The target is a DUF6998 domain-containing protein from Vibrio, and the sequence used here may be just one domain of it.

Target sequence: MDFSHYDEKDLLRLQSSITEELLKRNVVRTKNNPLGDYTEWLVANALGLELQSNSKAGYDGVDADGTKFQIKGRRVTSGNKSRQLGAIRNYDVKDFDFLVAVIFDEDFDVIEAVQMPHQVIKEYATYRKHVNAHILILKGPILSDPRVKHIAGVIQDSCI

Starting nanobody (VHH) sequence: QVQLVESGGGLVQAGGSLRLSCAASGSTFSNFNVGWYRQAPGKERELVAAIRYDGSGTYYADSVKGRFTISRDNAKNTVYLQMNSLKPEDTAVYYCAAADTRTYELYWGQGTQVTVSS

Here is the predicted structure of the unmutated complex.
């Protein structure tokens, strides 16, 4: 898309209009976290989850059997190749059963997606005391842990 | 209730080979992802090789790639780790671990010692 004919205020208006359309389509639920909201929408559709509206619940979605899911998305770009997921707070409370993590490229195509039991997180994450959170980087041996299920195909198939 | 029994460990000279086996009882391996881990004295346990239940892929740590081969024989309910060109730094206790893809329960073997002498 060529934006060379837009001034800065026009670009802000366009961004706002795009955000309102995504809200209208229920693809995002807020204006402040479009990647996180999109990831939750995408995973919920693929796995048949009901998304949790209460942010204090400690999980993002629940399936028909009552299994609770935390959902994290990360977009990697040429300017930032980090696969670090958003901080996992209150890990010891065990408010969810599974973590689903999705890595997107610059075009928002899914390049990796995994589902793992809650207990796997602690074995690979680094605890950061000053923010009281576990930090997980979705790279290396964790991707091959026997308990980790690769679900990129399931998610990609649901986008048809 | 799944029990894993490792075998094939021992003492071997550098450059030698060993074949580790992990046999399951109480259930078949057909629904299990299986990994071989090792732990050297004073070091953390590390995943060295893994194989998916459906044959969709294998994993090897960089330190063993090209030297170790993981395989499965579902008819014998056994997973193997062929270890070639062994080095003293491969000395460790090797553990078989298997995860049920339906329940995510992880089962561990007792471990088998591999010692590579120079």
């Amino acid at each position: 898309m060529d934006f060379s004919h837009y001034d800065e205020k026009d670009l802000l208006r366009l961004q706002s209009s795009i955000t309102e359309e995504l809200l209208k389509r229920n693809v995002v639920r807020t204006k402040n976290n479009p990647l996180g909201d999109y990831t939750e929408w995408l995973v919920a559709n693929a796995l048949g989850l009901e998304l949790q509206s209460n942010s204090k619940a400690g999980y993002d979605g629940v399936d028909a059997d009552g299994t609770k899911f935390q959902i994290k998305g990360r977009r990697v770009t040429s300017g930032n190749k980090s696969r670090q997921l958003g901080a996992i707070r209150n890990y010891d409370v065990k408010d969810f059963d599974f973590l689903v993590a999705v890595i997107f490229d610059e075009d928002f195509d899914v390049i990796e997606a995994v589902q793992m039991p809650h207990q796997v997180i602690k074995e690979y994450a680094t605890y950061r005391k000053h923010v009281n959170a576990h930090i997980l980087i979705l790279k290396g041996p964790i991707l091959s842990d026997p308990r980790v299920k690769h679900i990129a195909g399931v998610i990609q198939d649901s986008c048809i | 209730q799944v029990q894993l029994v490792e075998s094939g460990g021992g003492l071997v000279q550098a450059g030698g080979s060993l074949r580790l086996s992990c046999a399951a009882s109480g259930s078949t391996f057909s629904n299990f992802n299986v990994g071989w881990y090792r732990q050297a004295p004073g070091k953390e346990r590390e995943l060295v090789a893994a194989i998916r239940y459906d044959g969709s892929g294998t994993y090897y740590a960089d330190s063993v790639k090209g030297r170790f081969t993981i395989s499965r024989d579902n008819a014998k309910n056994t997973v193997y780790l062929q270890m070639n060109s062994l080095k003293p730094e491969d000395t460790a206790v090797y553990y078989c671990a298997a995860a049920d893809t339906r329940t995510y329960e992880l089962y561990w073997g007792q471990g088998t010692q591999v010692t590579v002498s120079s």

Residues are numbered sequentially along each chain, with no antibody numbering scheme. All structures and effects on binding described here are inferred by computation, and none has been observed in an experiment.

The site centres on a target loop running from Asp145 to His150. Just before it come the helical residues Pro141 and Ser144, and nearby strands contribute Phe98, Gln115 and Pro117. The starting binder meets this surface with all three CDR loops, and its framework residue Leu47 rests against the target's Ser144. Each trial alters the working design, meaning the best design so far, and is compared with it.

## Trial 1: N33T/V34F/L106D

In the binder's CDR1, Asn33 lies against the target's Pro146 and hydrogen bonds to its backbone, while Val34 only grazes that proline. Leu106, in CDR3, packs against the target's Arg147. They become threonine, phenylalanine and aspartate, respectively.

Predicted affinity falls sharply, and the variant has no reliable binding pose. Aspartate might seem a natural partner for arginine, but it cannot replace leucine's nonpolar surface. With three simultaneous substitutions, however, the cause cannot be singled out.

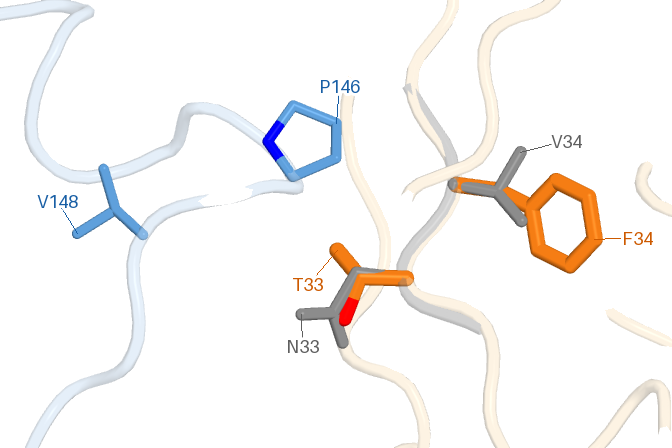
N33T and V34F near target Pro146 and Val148, with the variant laid onto the earlier pose; old side chains are gray, new ones orange and target residues blue. Each close-up shows one of several predicted models, with close polar atoms joined by dashes; the description keeps to bonds found in a majority of the models.

## Trial 2: Y104S

The binder's Tyr104, in CDR3, packs against target Phe98 and Pro117 and hydrogen bonds to Gln115. Serine keeps a hydroxyl but has no ring.

The result is a large fall in predicted affinity, with no trustworthy pose. Serine is probably too short to reach the glutamine or cover the nonpolar patch.

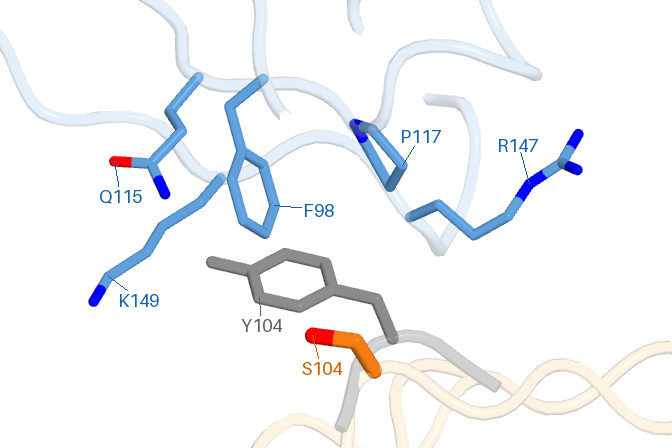
Y104S, overlaid on the earlier pose, with target Phe98, Gln115 and Pro117.

## Trial 3: Y104N

The same binder tyrosine, with its contacts to target Phe98, Gln115 and Pro117, now becomes asparagine.

Predicted affinity again falls steeply, and the binder cannot be placed with confidence. An amide can form hydrogen bonds, but it is likely a poor substitute for a broad ring against phenylalanine and proline.

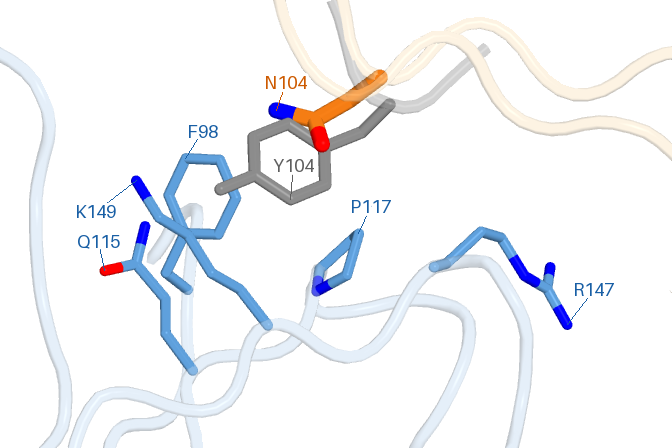
Y104N beside target Phe98, Gln115 and Pro117, with the variant set onto the earlier pose.

## Trial 4: A50F/R52K/Y104L

In the binder's CDR2, Ala50 brushes target Ser144, and Arg52 hydrogen bonds to the backbone of target Leu143, Asp145 and Val148. They become phenylalanine and lysine, while leucine replaces Tyr104 at the target's Phe98, Gln115 and Pro117.

Together they make predicted affinity fall a long way, leaving no dependable pose. Phenylalanine may crowd the interface, lysine lacks arginine's spread of hydrogen bond donors, and leucine has no polar tip. Any of these could contribute.

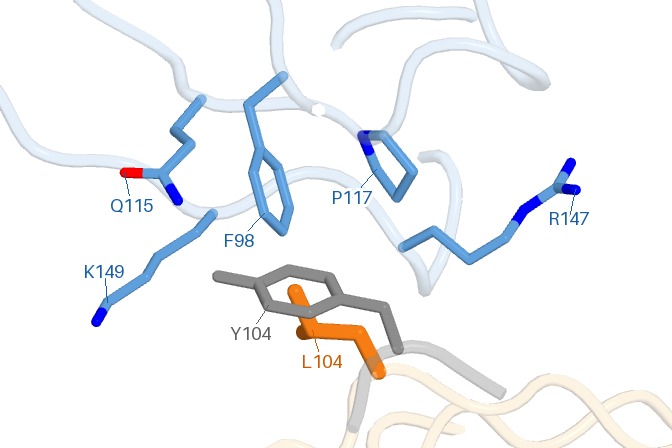
Y104L near target Phe98, Gln115 and Pro117, shown on the earlier design's pose.

## Trial 5: N33F

The binder's Asn33, which touches target Pro146 and bonds to its backbone, is replaced by phenylalanine.

Predicted affinity falls heavily, and no convincing pose emerges. Aromatic rings often stack well on proline, but this one is much bulkier than asparagine and offers no donor for the backbone, which may explain the loss.

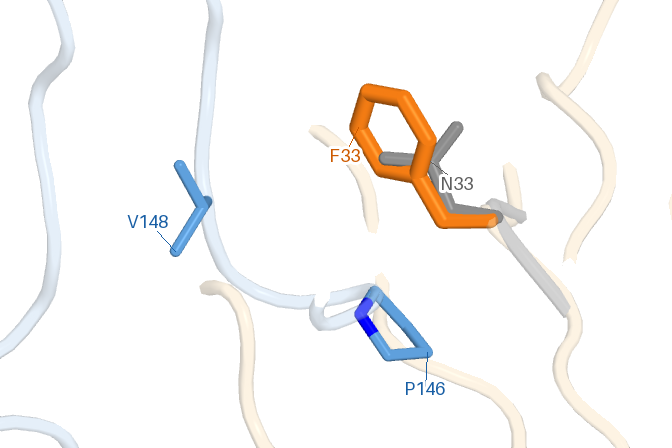
N33F with target Pro146 and Val148, the variant superimposed on the earlier pose.

## Trial 6: N33L

Leucine is close to asparagine in size and shape, so this substitution mainly changes the polarity of the binder's contact with target Pro146.

The fall in predicted affinity is large here too, and the pose is uncertain. Bulk alone is therefore an unlikely explanation at position 33. Both leucine and phenylalanine lack the amide, suggesting that its hydrogen bond matters.

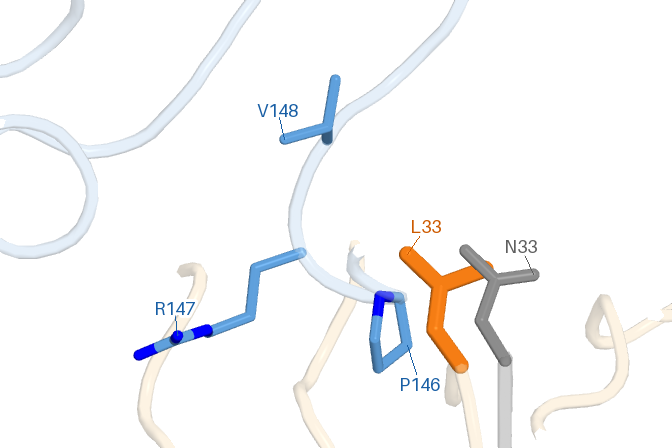
N33L beside target Pro146, Arg147 and Val148.

## Trial 7: G57S

The binder's Gly57, in CDR2, has no lasting contact with the target. Serine adds a small polar side chain.

Predicted affinity falls, though less drastically than in the preceding trials. Serine makes no steady contact either, so the contacts do not explain the result.

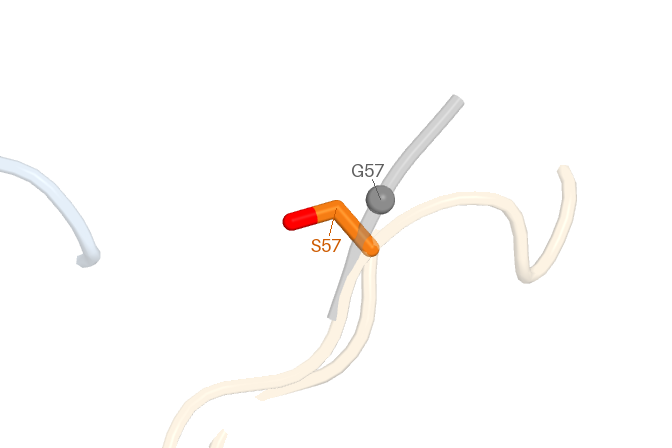
G57S, with no target residue close enough to be drawn.

## Trial 8: A97F

Ala97, at the base of the binder's CDR3, lightly touches target Pro146. It becomes phenylalanine.

Predicted affinity falls sharply, with no credible pose. A light contact need not mean spare room, and the ring may collide with the target or displace neighbouring binder side chains.

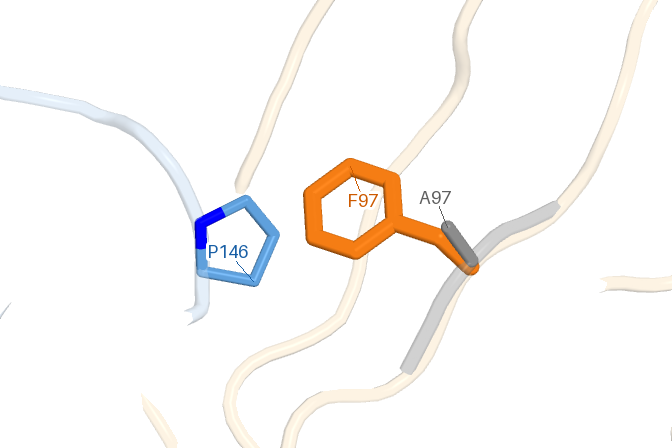
A97F and target Pro146, with the variant placed on the earlier pose.

## Trial 9: Y104Q

Glutamine, which reaches further than asparagine, replaces the binder's Tyr104 against target Phe98, Gln115 and Pro117.

Once more predicted affinity falls far, and the pose is unreliable. Three polar replacements have now fared alike, suggesting that hydrogen bonding ability is insufficient without tyrosine's ring.

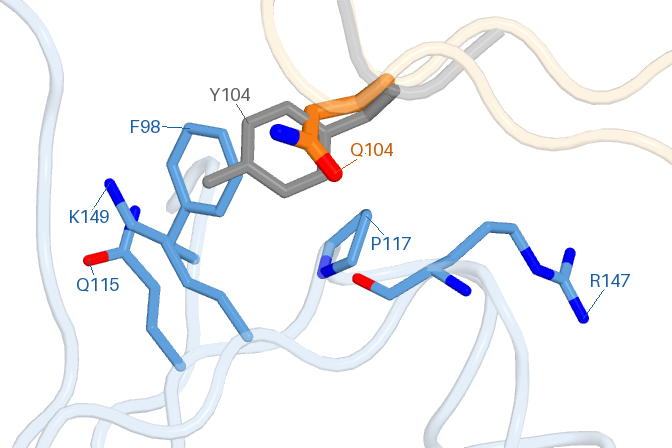
Y104Q, mapped onto the earlier pose, near target Phe98, Gln115 and Pro117.

## Trial 10: V34N/A99L/Y104G

The binder's Val34, which grazes target Pro146, becomes asparagine. Ala99 in CDR3, packed against target Pro146 and Arg147, becomes leucine. Glycine replaces Tyr104, removing the side chain that meets target Phe98, Gln115 and Pro117.

A steep fall in predicted affinity follows, without a well-defined pose. Losing the tyrosine could be enough to account for it, so little can be concluded about the other two substitutions.

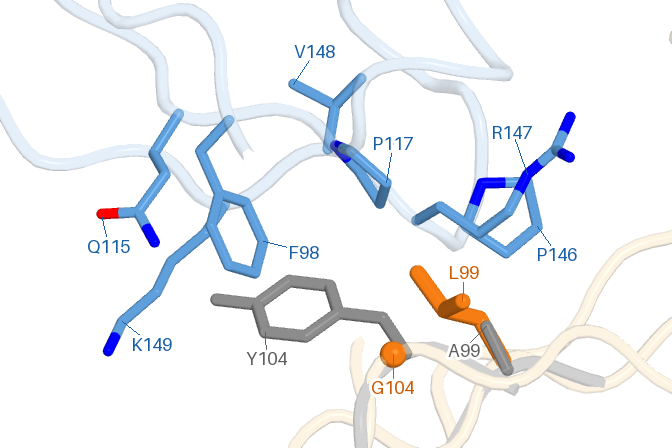
Y104G and A99L on the earlier pose, with target residues including Phe98, Pro117, Pro146 and Arg147.

## Trial 11: Y59R

The binder's Tyr59, in CDR2, packs against target Ser144. Arginine exchanges its ring for a flexible, positively charged chain.

Predicted affinity falls greatly, and the binder finds no secure pose. This helical part of the target may prefer a flat, neutral surface. The starting design remains the working design.

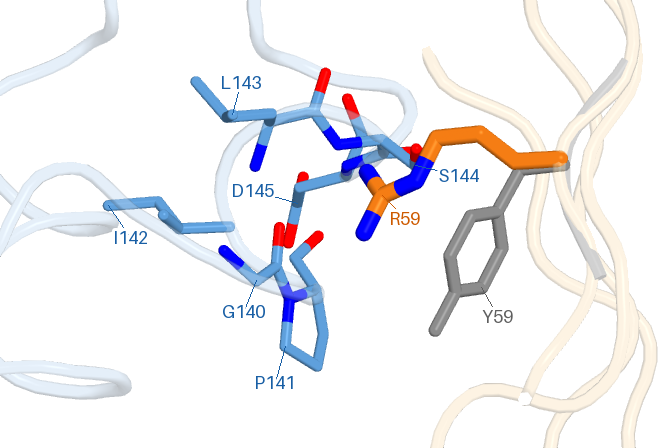
R in place of Y at binder position 59 (Y59R), laid onto the earlier pose, beside target Gly140 to Asp145.

## Trial 12: A99G

Glycine removes the methyl group with which the binder's Ala99 packs against target Pro146 and Arg147.

Predicted affinity rises, and A99G enters the working design. Gly99 only skims Pro146, but the binder's Leu106 now packs against that proline, and its Leu47 gains contact with target Pro141. Less bulk, or a more flexible backbone, may let the surrounding residues settle closer.

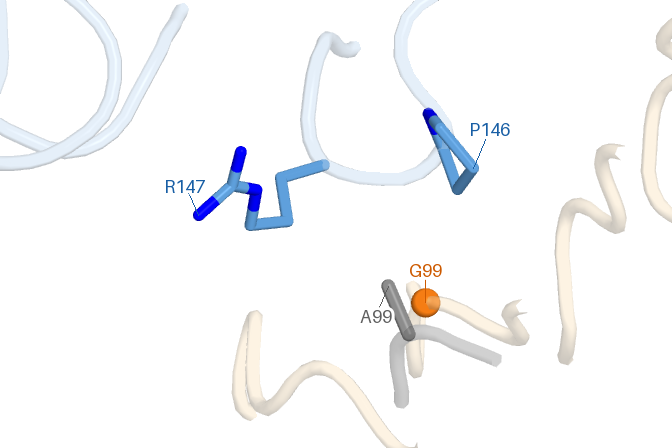
A99G next to target Pro146 and Arg147.

## Trial 13: R52Y

In the updated working design, the binder's Arg52 is modelled differently and only brushes target His150. It is changed to tyrosine.

Predicted affinity falls, so arginine stays. Tyr52 packs against target Lys149 and hydrogen bonds to the backbone of His150, but the pose shifts. The binder's Tyr37 now packs against target Ser144 and bonds to its backbone, and the binder's Asp54 forms a salt bridge with Lys149. Meanwhile, packing is lost between binder Asn33 and target Pro146, Leu47 and target Pro141, and Tyr59 and target Ser144. The new contacts apparently do not repay those losses.

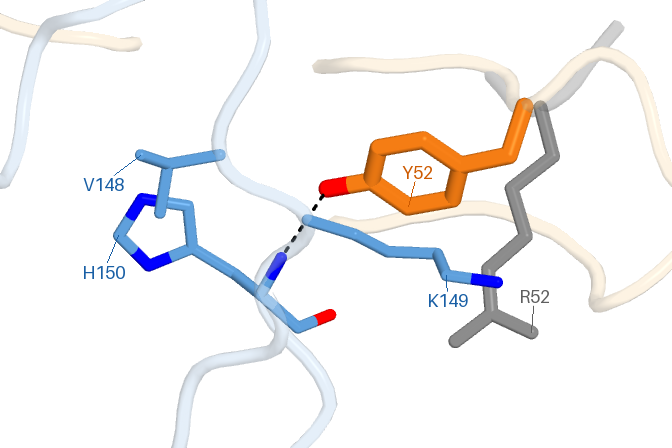
R52Y with target Val148, Lys149 and His150, the old binder laid onto the new pose.

## Trial 14: T101L

The binder's Thr101, in CDR3, makes no consistent contact with the target. Leucine is longer and nonpolar.

This brings a rise in predicted affinity, and T101L is carried forward. Leu101 packs against target Lys149, and the binder's Asn33 gains a hydrogen bond to the backbone of target Val148. Lysine has a long hydrocarbon stem beneath its charge, which probably gives leucine a suitable surface.

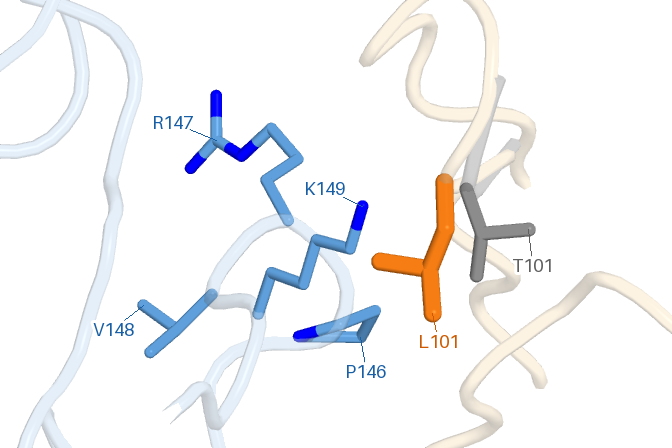
T101L beside the target loop from Pro146 to Lys149.

## Trial 15: F32L/R52Y/G57S

The binder's Phe32, in CDR1, and Gly57 have no steady target contacts, while its Arg52 now packs against and hydrogen bonds to target His150. They become leucine, serine and tyrosine, respectively.

Predicted affinity rises, and all three join the working design. Tyr52 packs against His150 and bonds to its backbone, Ser57 just reaches that histidine, and Leu32 makes no lasting contact. The binder's Leu101 adds packing against target Arg147, while Asn33 loses its bond to target Val148.

R52Y and G57S each lowered predicted affinity alone in earlier designs, so context seems to matter. Leu101 may help hold a pose that suits tyrosine, but no member of this trio can be credited individually.

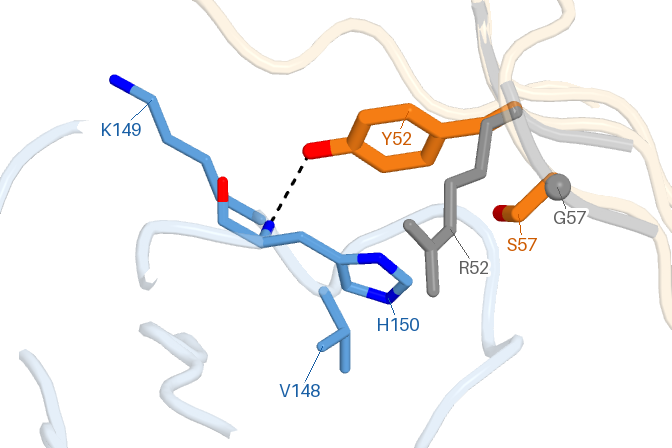
R52Y and G57S near target Val148, Lys149 and His150.

## Trial 16: Y52T/S57Q/Y59H

The binder's Tyr52 packs against target His150 and bonds to its backbone, Ser57 grazes that residue, and Tyr59 now covers target Pro141 and Ser144. Threonine, glutamine and histidine take their respective places.

Predicted affinity falls sharply, and the set is discarded. Thr52 loses steady contact, and Gln57 still only brushes His150. His59 packs against and hydrogen bonds to Ser144 but no longer covers Pro141. The binder's Asn33 regains its bond to the target's Val148 backbone, yet Leu101 loses both Arg147 and Lys149. The lost packing probably outweighs the added hydrogen bonds, though the substitutions cannot be separated.

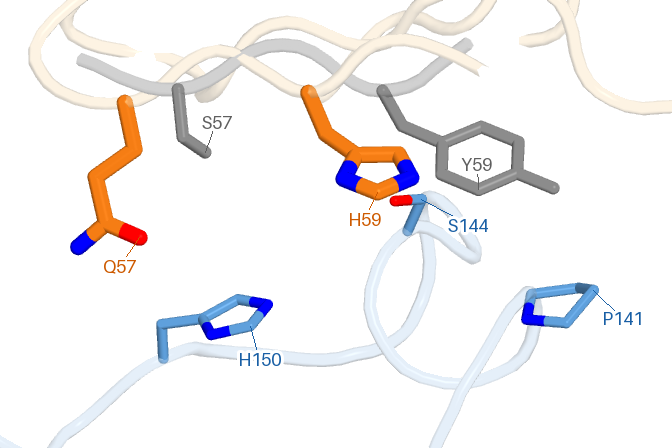
Y59H and S57Q with target Pro141, Ser144 and His150.

## Trial 17: Y52F

Phenylalanine removes only the hydroxyl from the binder's Tyr52, which lies against target His150 and bonds to its backbone.

The fall in predicted affinity is large, and tyrosine is retained. Phe52 still packs against His150, but the hydrogen bond is gone. This close comparison suggests that the hydroxyl is important in this pose.

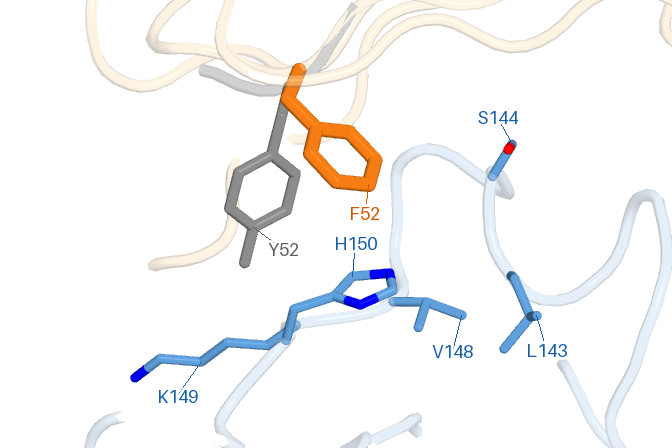
Y52F with target residues including Val148, Lys149 and His150.

## The final design

The best design comes from trial 15 and carries F32L/R52Y/G57S/A99G/T101L. Its predicted affinity is far above that of the starting design, and its interface is modelled with confidence.

Final sequence: QVQLVESGGGLVQAGGSLRLSCAASGSTFSNLNVGWYRQAPGKERELVAAIYYDGSSTYYADSVKGRFTISRDNAKNTVYLQMNSLKPEDTAVYYCAAGDLRTYELYWGQGTQVTVSS

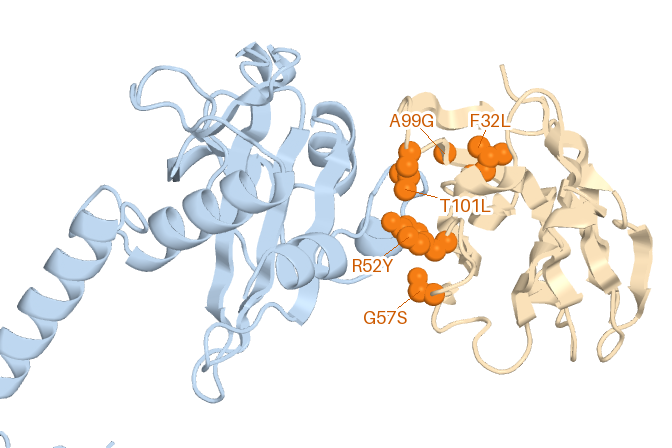
The whole final complex, with the target pale blue, the binder pale orange and side chains that differ from the start as orange spheres.

## What the target wants

The predictions favor a binder that combines packing with hydrogen bonds to the backbone of the target's loop. At binder position 33, they favor asparagine, whose small amide suits target Pro146. At 52, with the other final substitutions present, they favor tyrosine, with its ring against target His150 and its hydroxyl available to the backbone.

On either side, the binder's Tyr104 covers target Phe98 and Pro117 while bonding to Gln115, and its Tyr59 and Leu47 cover target Pro141 and Ser144. Leucines at binder positions 101 and 106 supply nonpolar packing along target Pro146, Arg147 and Lys149, and glycine at 99 seems to leave room for a close fit.

The predictions argue against nonpolar replacements at 33, loss of the ring at 104 or the hydroxyl at 52, a bulky ring at 97 and arginine at 59. They also disfavor gaining polar contacts at the cost of established packing.